Side-chain choices in a minibinder for PF2053

The binder covers a surface where a helix of the target lies beside a strand. Nonpolar side chains line the seam between them, with lysines and amides along the helix and acidic groups along the strand. The target is PF2053, an uncharacterized HTH-type transcriptional regulator from Pyrococcus furiosus, and the binder is a helical protein of 69 residues.

Target sequence: MRRMDKVDLQLIKILSQNSRLTYRELAEMLGTTRQRVARKVDKLKKLGIIRKFTIIPNLEKLNYMYAILLIKVKATENIYQVAKVLKDHEDVKILELGVGKYNIIAHVLVPKDIKKAQEKVNDVIKEINGIEDLEVEFVSDIPKFELL

Starting binder sequence: NEVEERKAARLIAKYLLLAQEQKRNGDEGKLRRKSEKLSALLDEYHRRYDSDRYKDIIDSGTAFLRSIQ

In silico complex, binder last:
């Protein structure tokens, strides 16, 4: 059986924009029944395609920002062990693994106060062994945030 | 203006972080280069701005440079 059909993809795209729509409203938009929408949502959750339902807060209005760490880990280090340290860190909210000049990208949640932000980022960096190269960028605004 | 001063303070914070990491890593060449950039940024900040808005991070940068003398 196929993992996803065309209607499953359409459902995900709609939910990624507004997940507070009722199953009735979703069914009307998709030309199907409320019961079929309910089964599709349950399937997508069981398959792990829908990871969770949450909100996207406005960090600026909460007086937060991200500090983005671009990390190249030395070839002698276990990158997955380094990633685990960062994944388990309370203040690391987004962790991305890649291939290129930098192989780890971490988004650290910090207050907007520059001194406090610097101290928090330094505390995160201290926990990482085997940094070959490091860049840091402070991001104070996220004018667009869409995942799909 | 305040936007440019904030950007300058953030850049100082960035290079302070980079220099602190190179000190921990023991890479004296990279430490020197990051510290020279930090020093230049602090000099430019003091030439352009006469405020205490970011004194705490500015003082942190200055203290770091003194500590590696």
């Amino acid at each position: 059986m196929r993992r996803m059909d065309k209607v499953d993809l359409q459902l995900i795209k709609i939910l990624s924009q507004n997940s507070r729509l009722t199953y009735r409203e979703l069914a009307e938009m998709l030309g199907t029944t409320r019961q079929r929408v309910a089964r599709k949502v349950d399937k997508l959750k069981k398959l792990g395609i829908i990871r969770k339902f949450t909100i996207i807060p406005n960090l600026e209005k909460l007086n937060y920002m991200y500090a983005i760490l671009l990390i190249k880990v030395k070839a002698t280090e276990n990158i997955y062990q380094v990633a685990k340290v960062l994944k388990d860190h309370e203040d690391v909210k987004i962790l991305e693994l890649g291939v290129g000049k930098y192989n780890i990208i971490a988004h650290v949640l910090v207050p907007k106060d520059i001194k406090k932000a610097q101290e928090k980022v330094n505390d995160v960096i201290k926990e990482i062994n085997g940094i070959e190269d490091l860049e840091v960028e402070f991001v104070s605004d996220i004018p667009k945030f869409e995942l799909l | 203006n305040e936007v440019e001063e904030r950007k300058a303070a953030r850049l100082i914070a960035k290079y302070l972080l980079l220099a602190q990491e190179q000190k921990r890593n023991g890479d004296e060449g990279k430490l020197r280069r990051k510290s020279e950039k930090l020093s230049a940024l602090l000099d430019e900040y003091h030439r352009r701005y006469d405020s205490d808005r970011y004194k705490d991070i500015i003082d942190s940068g200055t203290a770091f440079l003194r500590s590696i003398q």

All structures and binding outcomes here are computational estimates, and none has been measured.

At the start, binder helix 1 runs along the seam, from the target's Ile114 and Phe138 to its Ile125, Ile131 and Leu134. Helix 2 reaches the strand, and helix 3 rests against the target helix around Lys115. Each trial modifies the running best, initially this design, and its edits are carried forward only if the prediction improves.

Trial 1 makes Arg6→Asp + Arg10→Met + Ile57→Glu. In predicted binding, this variant is severely impaired. Before the edits, Arg6 grazes target Ile114, Arg10 lies against target Ile114 and Phe138 and hydrogen-bonds to Ser140, and Ile57 meets target Ile114, Lys115 and Gln118. Afterward the binder cannot be placed reliably. Putting a carboxylate into the packed site at position 57 is a plausible cause, but the edits cannot be separated.

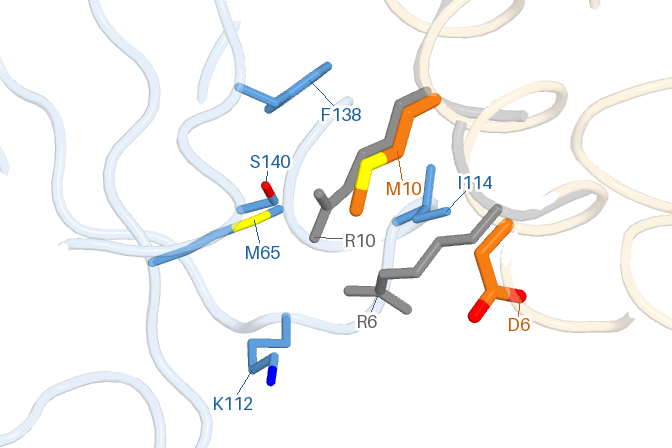
Arg10→Met and Arg6→Asp near target Lys112, Ile114, Phe138 and Ser140, with old side chains in gray, new ones in orange and target residues in blue. Dashes in these pictures mark polar contacts in a single prediction; the text counts only contacts that most of the models share.

Trial 2 makes Arg10→Leu + Leu16→Phe + Arg24→Glu. What these edits do, in essence, is leave predicted binding as it was. Leu10 keeps target Ile114 and Phe138, trading the Ser140 hydrogen bond for contact with target Met65. Phe16 rests on target Gln118 as leucine did, and Glu24 stays against target Lys126 but loses the hydrogen bond to Asn122. New packing may roughly offset the lost polar contacts.

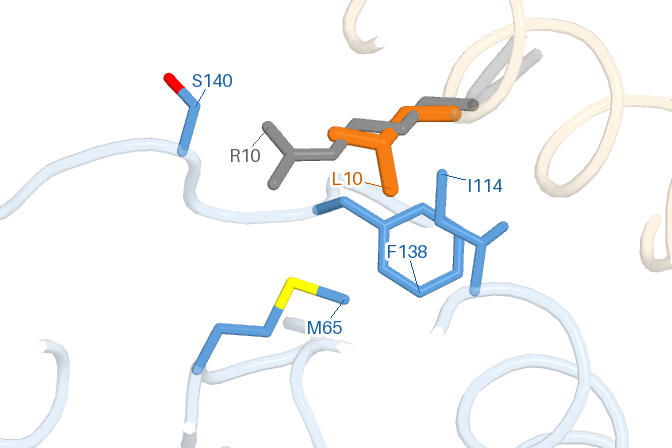
Arg10→Leu beside target Met65, Ile114, Phe138 and Ser140.

Trial 3 makes Ala9→Tyr. Our model suggests that this edit greatly hinders recognition of the target. Ala9, on helix 1, only brushes target Ile114, and the tyrosine variant has no dependable bound arrangement. The likely inference is that a methyl group fits here and a ring does not. A light contact need not mean spare room.

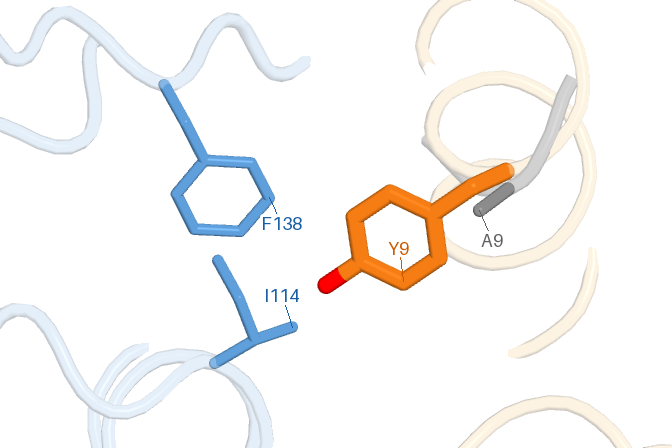
Ala9→Tyr near target Ile114 and Phe138, with the old binder superimposed on the new pose.

In trial 4, Leu17→Ile + Ser60→Ala leaves the design about an equally good binder in the prediction. In the middle of helix 1, Ile17 retains target Gln118, Val121 and Val136 but gives up Asn122 and Phe138, while binder Gln20 picks up contact with Asn122. Ala60 meets target Lys115 as serine did, so the hydroxyl appears dispensable.

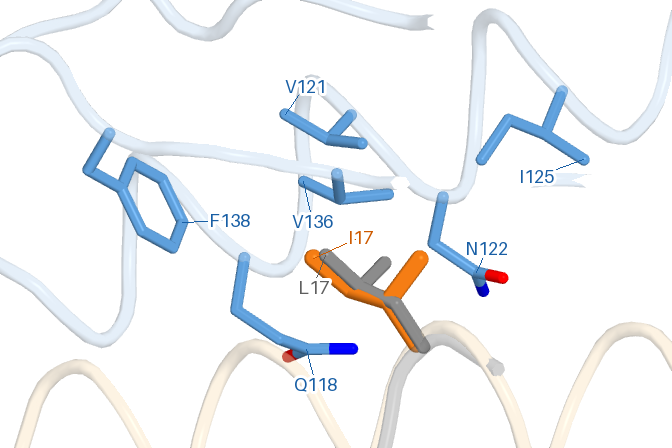
Leu17→Ile among target Gln118, Val121, Asn122, Val136 and Phe138.

In trial 5, the Ala9→Val + Asp56→Leu + Ile57→Lys variant is expected to bind far less tightly than the running best. Asp56 originally lies against target Lys115 and near the like charge of Asp113, but the variant's placement is too uncertain to show what leucine does there. Valine may crowd position 9, or Lys57 may suffer beside the target's nonpolar Ile114 and positive Lys115.

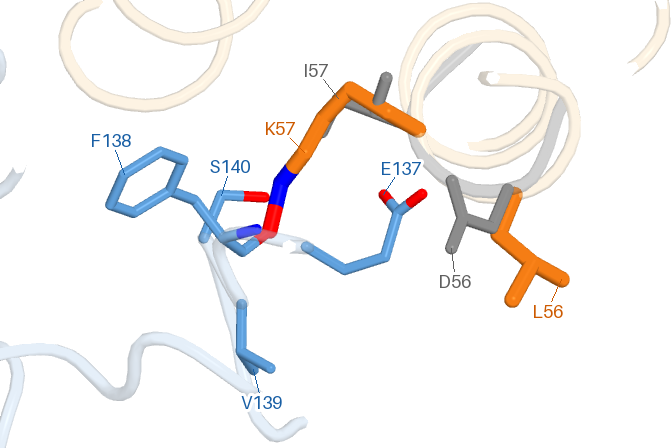
Ile57→Lys and Asp56→Leu with target Glu137, Phe138, Val139 and Ser140, the old binder overlaid on the new pose.

Trial 6 makes Leu17→Met. As far as computed binding goes, the variant is heavily impaired. Met17 still reaches target Gln118, Val121, Val136 and Phe138, though not Asn122. Elsewhere, binder Ala13 loses target Gln118 and Phe138, and binder Glu21 loses target Ile131. Losses a turn away on both sides suggest that the longer side chain disturbs the seating of helix 1.

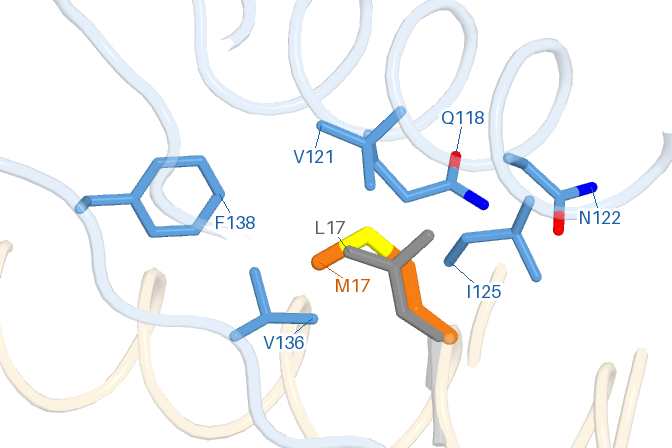
Leu17→Met among target Gln118, Val121, Asn122, Val136 and Phe138.

Trial 7 makes Asp56→Tyr + Ile57→Trp. What the pair does is sharply reduce predicted binding. Both original residues lean on target Lys115, with Ile57 also against Ile114 and Gln118, whereas the variant settles into no trustworthy position. Adjacent aromatic side chains may be too bulky where helix 3 meets the target.

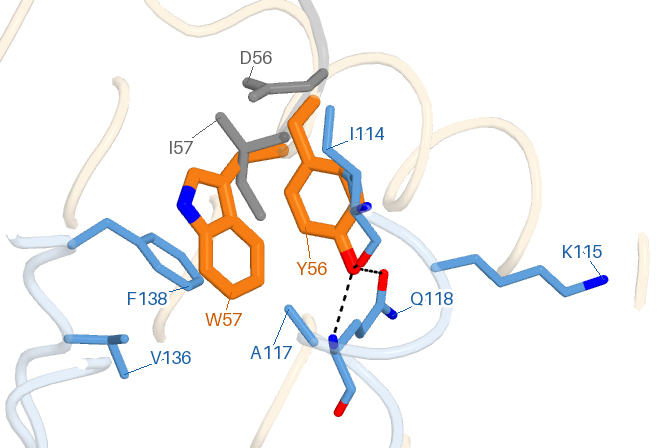
Asp56→Tyr and Ile57→Trp near target Ile114, Lys115 and Gln118, with the old binder superimposed on the new pose.

Trial 8 makes Gln20→Leu + Glu21→Phe + Ile57→Val. The model suggests that these edits scarcely affect recognition. Leu20 cannot form glutamine's hydrogen bond to target Gln118. Phe21 covers target Ile131 and Leu134 but misses Ile125, and Val57 keeps target Ile114 and Lys115 while losing Gln118. A smaller branched residue thus seems acceptable at 57, although gains and losses could be cancelling.

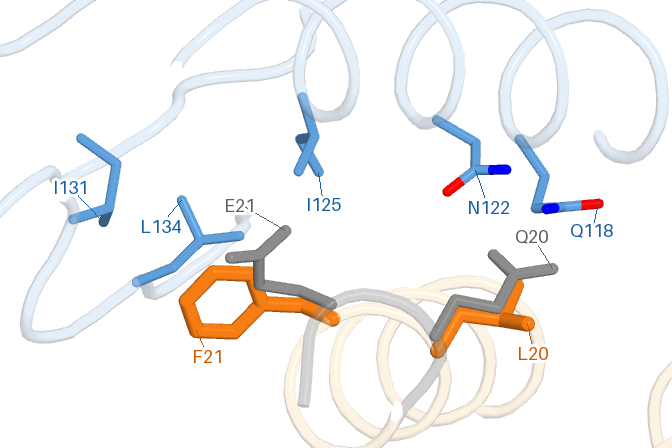
Glu21→Phe and Gln20→Leu beside target Gln118, Asn122, Ile125, Ile131 and Leu134.

In trial 9, Gln22→Phe leaves the design a slightly stronger predicted binder. Gln22, on helix 1, has no consistent partner, while Phe22 lies against target Asp133. Binder Asn25 also gains a hydrogen bond to the backbone of target Ile131, and binder Lys30 and Lys34 form salt bridges with target Asp133 and Glu135, respectively. The benefit may therefore be partly indirect, through a better fit along the acidic strand. This variant becomes the running best.

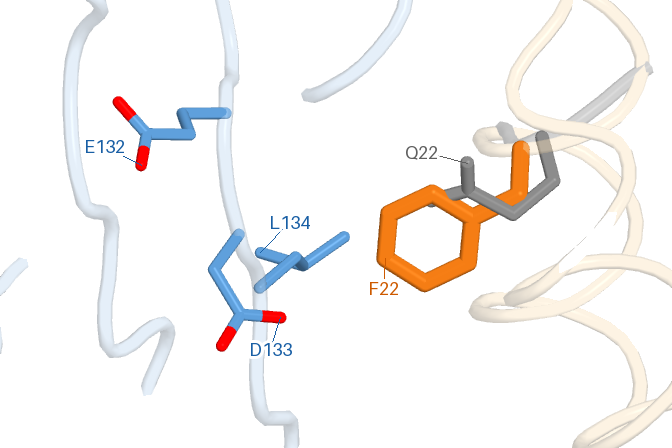
Gln22→Phe beside target Glu132, Asp133 and Leu134.

In trial 10, the Leu17→Ile + Glu21→Phe variant should, by prediction, bind more tightly than the running best. Ile17 holds target Gln118, Val121, Val136 and Phe138, releasing Asn122 and Ile125. Phe21 takes over glutamate's contacts with target Ile125, Ile131 and Leu134, a nonpolar patch that presumably suits a ring better than a charge. Binder Arg6 and Gln20 gain hydrogen bonds to the target's Lys112 backbone and Asn122, respectively, while Phe22 leaves target Asp133. Each edit appeared earlier in a neutral trial, so the gain may depend on their pairing or on the surrounding sequence. Both are carried forward.

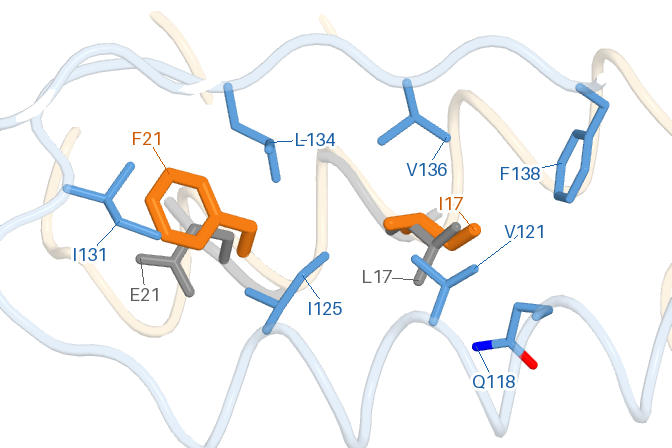
Leu17→Ile and Glu21→Phe against target Val121, Ile125, Ile131, Leu134, Val136 and Phe138.

Trial 11 makes Arg10→Leu + Asn25→Lys + Tyr54→His. In modelled binding, the variant is slightly improved. Leu10 adds target Met65 to Ile114 and Phe138, a fitting environment for a hydrocarbon side chain. Lys25 exchanges the backbone hydrogen bond at target Ile131 for contact with Glu132, and His54, in a loop, touches target Ile114 as tyrosine did. No single edit can be credited, and all three enter the running best.

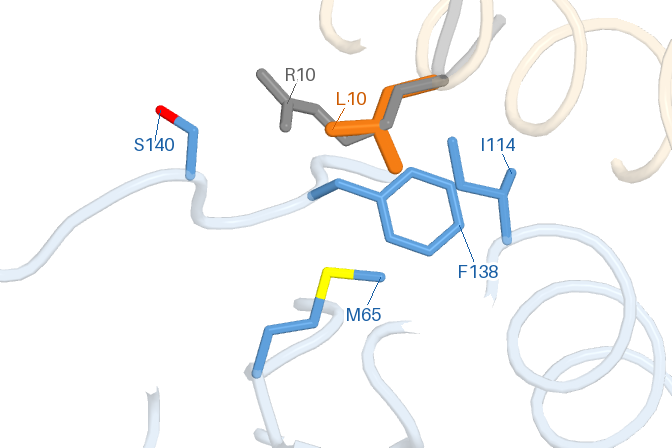
Arg10→Leu next to target Met65, Ile114, Phe138 and Ser140.

Trial 12 makes Lys37→Arg. Its effect is essentially to leave predicted binding where it was. Neither side chain at this helix 2 position makes lasting contact with the target, and the charge is conserved. Lys37 stays.

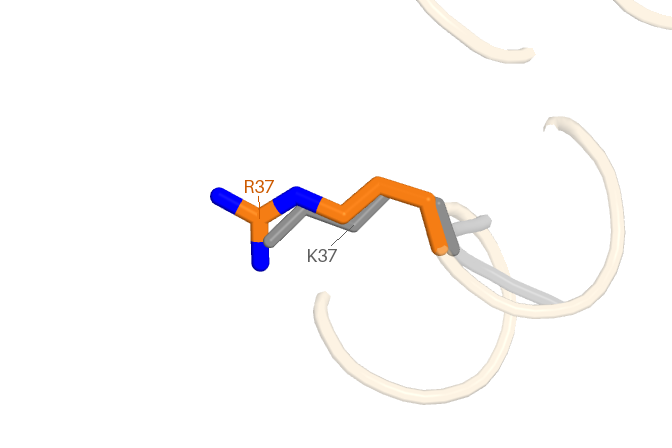
Lys37→Arg, with no target residue near enough to be drawn.

Trial 13 makes Ile17→Ser. Our model suggests that recognition of the target is largely unaffected. Isoleucine's packing against target Gln118, Val121, Val136 and Phe138 gives way to hydrogen bonds with Gln118 and Asn122. Because the site has both nonpolar and amide neighbors, a small hydroxyl side chain may recover what the lost packing costs. The running best keeps Ile17.

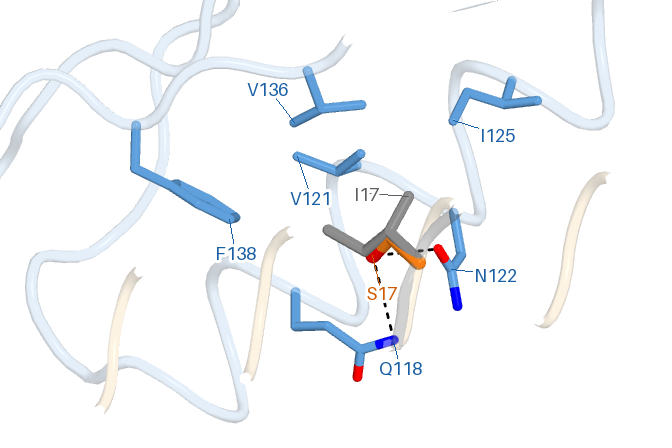
Ile17→Ser among target Gln118, Val121, Asn122, Val136 and Phe138.

In trial 14, Lys14→His leaves the design a much weaker binder in the calculation. From helix 1, Lys14 forms salt bridges with target Glu135 and Glu137 and lies against Phe138. His14 offers only a hydrogen bond to the backbone of target Val136. Being shorter and mostly uncharged, histidine probably cannot satisfy the acidic strand as lysine does.

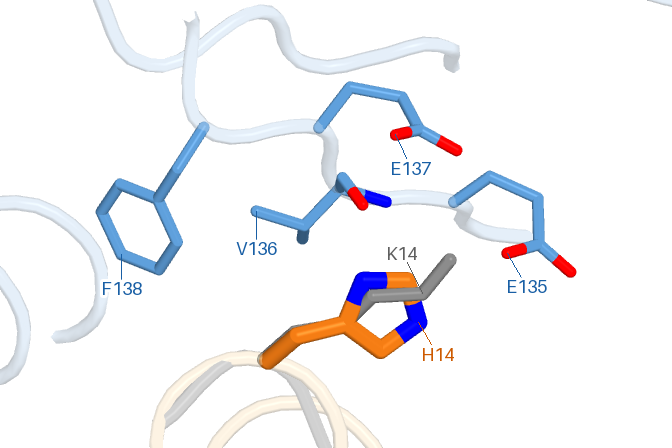
Lys14→His beside target Glu135, Val136, Glu137 and Phe138.

In trial 15, the Arg24→Lys + Asp56→Ala + Ser60→Ala variant is expected to bind about as well as the running best. Lys24 no longer meets target Lys126, and Ala56 removes the like charge near target Asp113. Both alanines still touch target Lys115, though the hydrogen bond that Ser60 now makes to it disappears. Relief of repulsion may balance the lost contacts, and the edits are not kept.

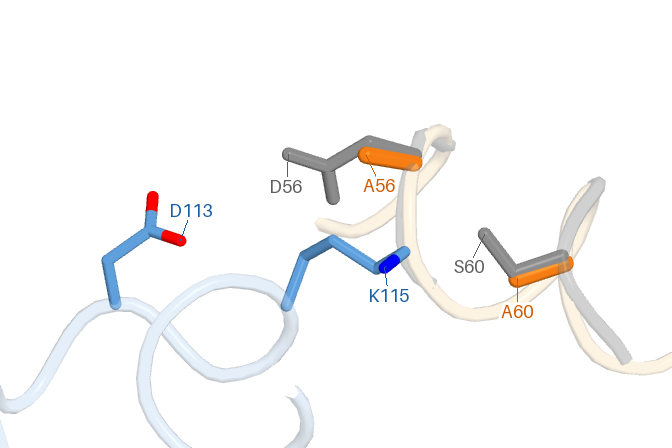
Asp56→Ala and Ser60→Ala beside target Asp113 and Lys115.

Trial 16 makes Leu18→Tyr + Lys25→Arg + Lys30→Asn. In predicted binding, the variant is about unchanged. Leu18 rests on target Leu134 and Glu135, whereas Tyr18 lies along Glu135 and Val136, hydrogen-bonding to the former and to the backbone of the latter. Arg25 bonds to the backbone of target Ile131 but approaches the positive Lys74, and Asn30 forfeits the salt bridge to target Asp133. The new hydrogen bonds seem to be offset by poorer charge pairing, and the running best stands.

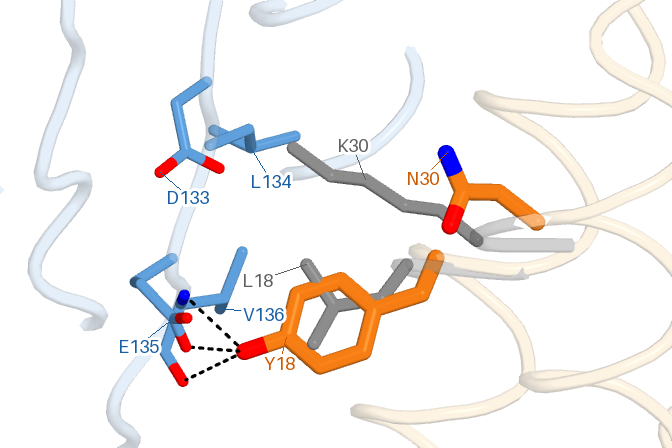
Leu18→Tyr and Lys30→Asn along target Asp133, Leu134, Glu135 and Val136.

The best design overall is that of trial 11, which carries Arg10→Leu + Leu17→Ile + Glu21→Phe + Gln22→Phe + Asn25→Lys + Tyr54→His. Its predicted binding ranks far above that of the start, and its interface is modelled with confidence.

Final binder sequence: NEVEERKAALLIAKYLILAQFFKRKGDEGKLRRKSEKLSALLDEYHRRYDSDRHKDIIDSGTAFLRSIQ

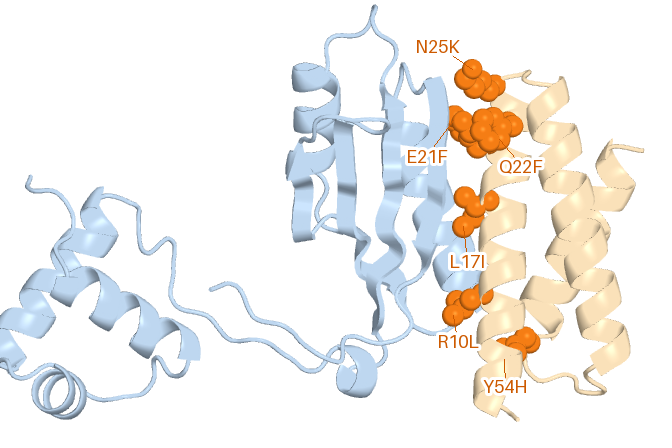
The whole final complex, with the target in pale blue, the binder in pale orange and side chains that differ from the start as orange spheres.

Against this target, the predictions favor a helix 1 that lays nonpolar side chains along the seam: Leu10 against target Met65, Ile114 and Phe138, Ile17 against Val121 and Val136, and Phe21 against Ile125, Ile131 and Leu134. These choices are supported in combination, and position 17 also accepts a serine that bonds to the nearby amides. Along the acidic strand, the predictions favor positive partners, above all Lys14 for target Glu135 and Glu137, and they slightly favor phenylalanine at binder position 22. Near target Ile114, they favor alanine at 9 and a compact, branched, nonpolar residue at 57, while binder positions 24, 37 and 60 appear more forgiving.

The edits to avoid are tyrosine at 9, histidine at 14 and methionine at 17, each of which alone greatly lowers predicted binding. Charged or very bulky residues at 57 also look unfavorable, although that evidence comes only from combined edits.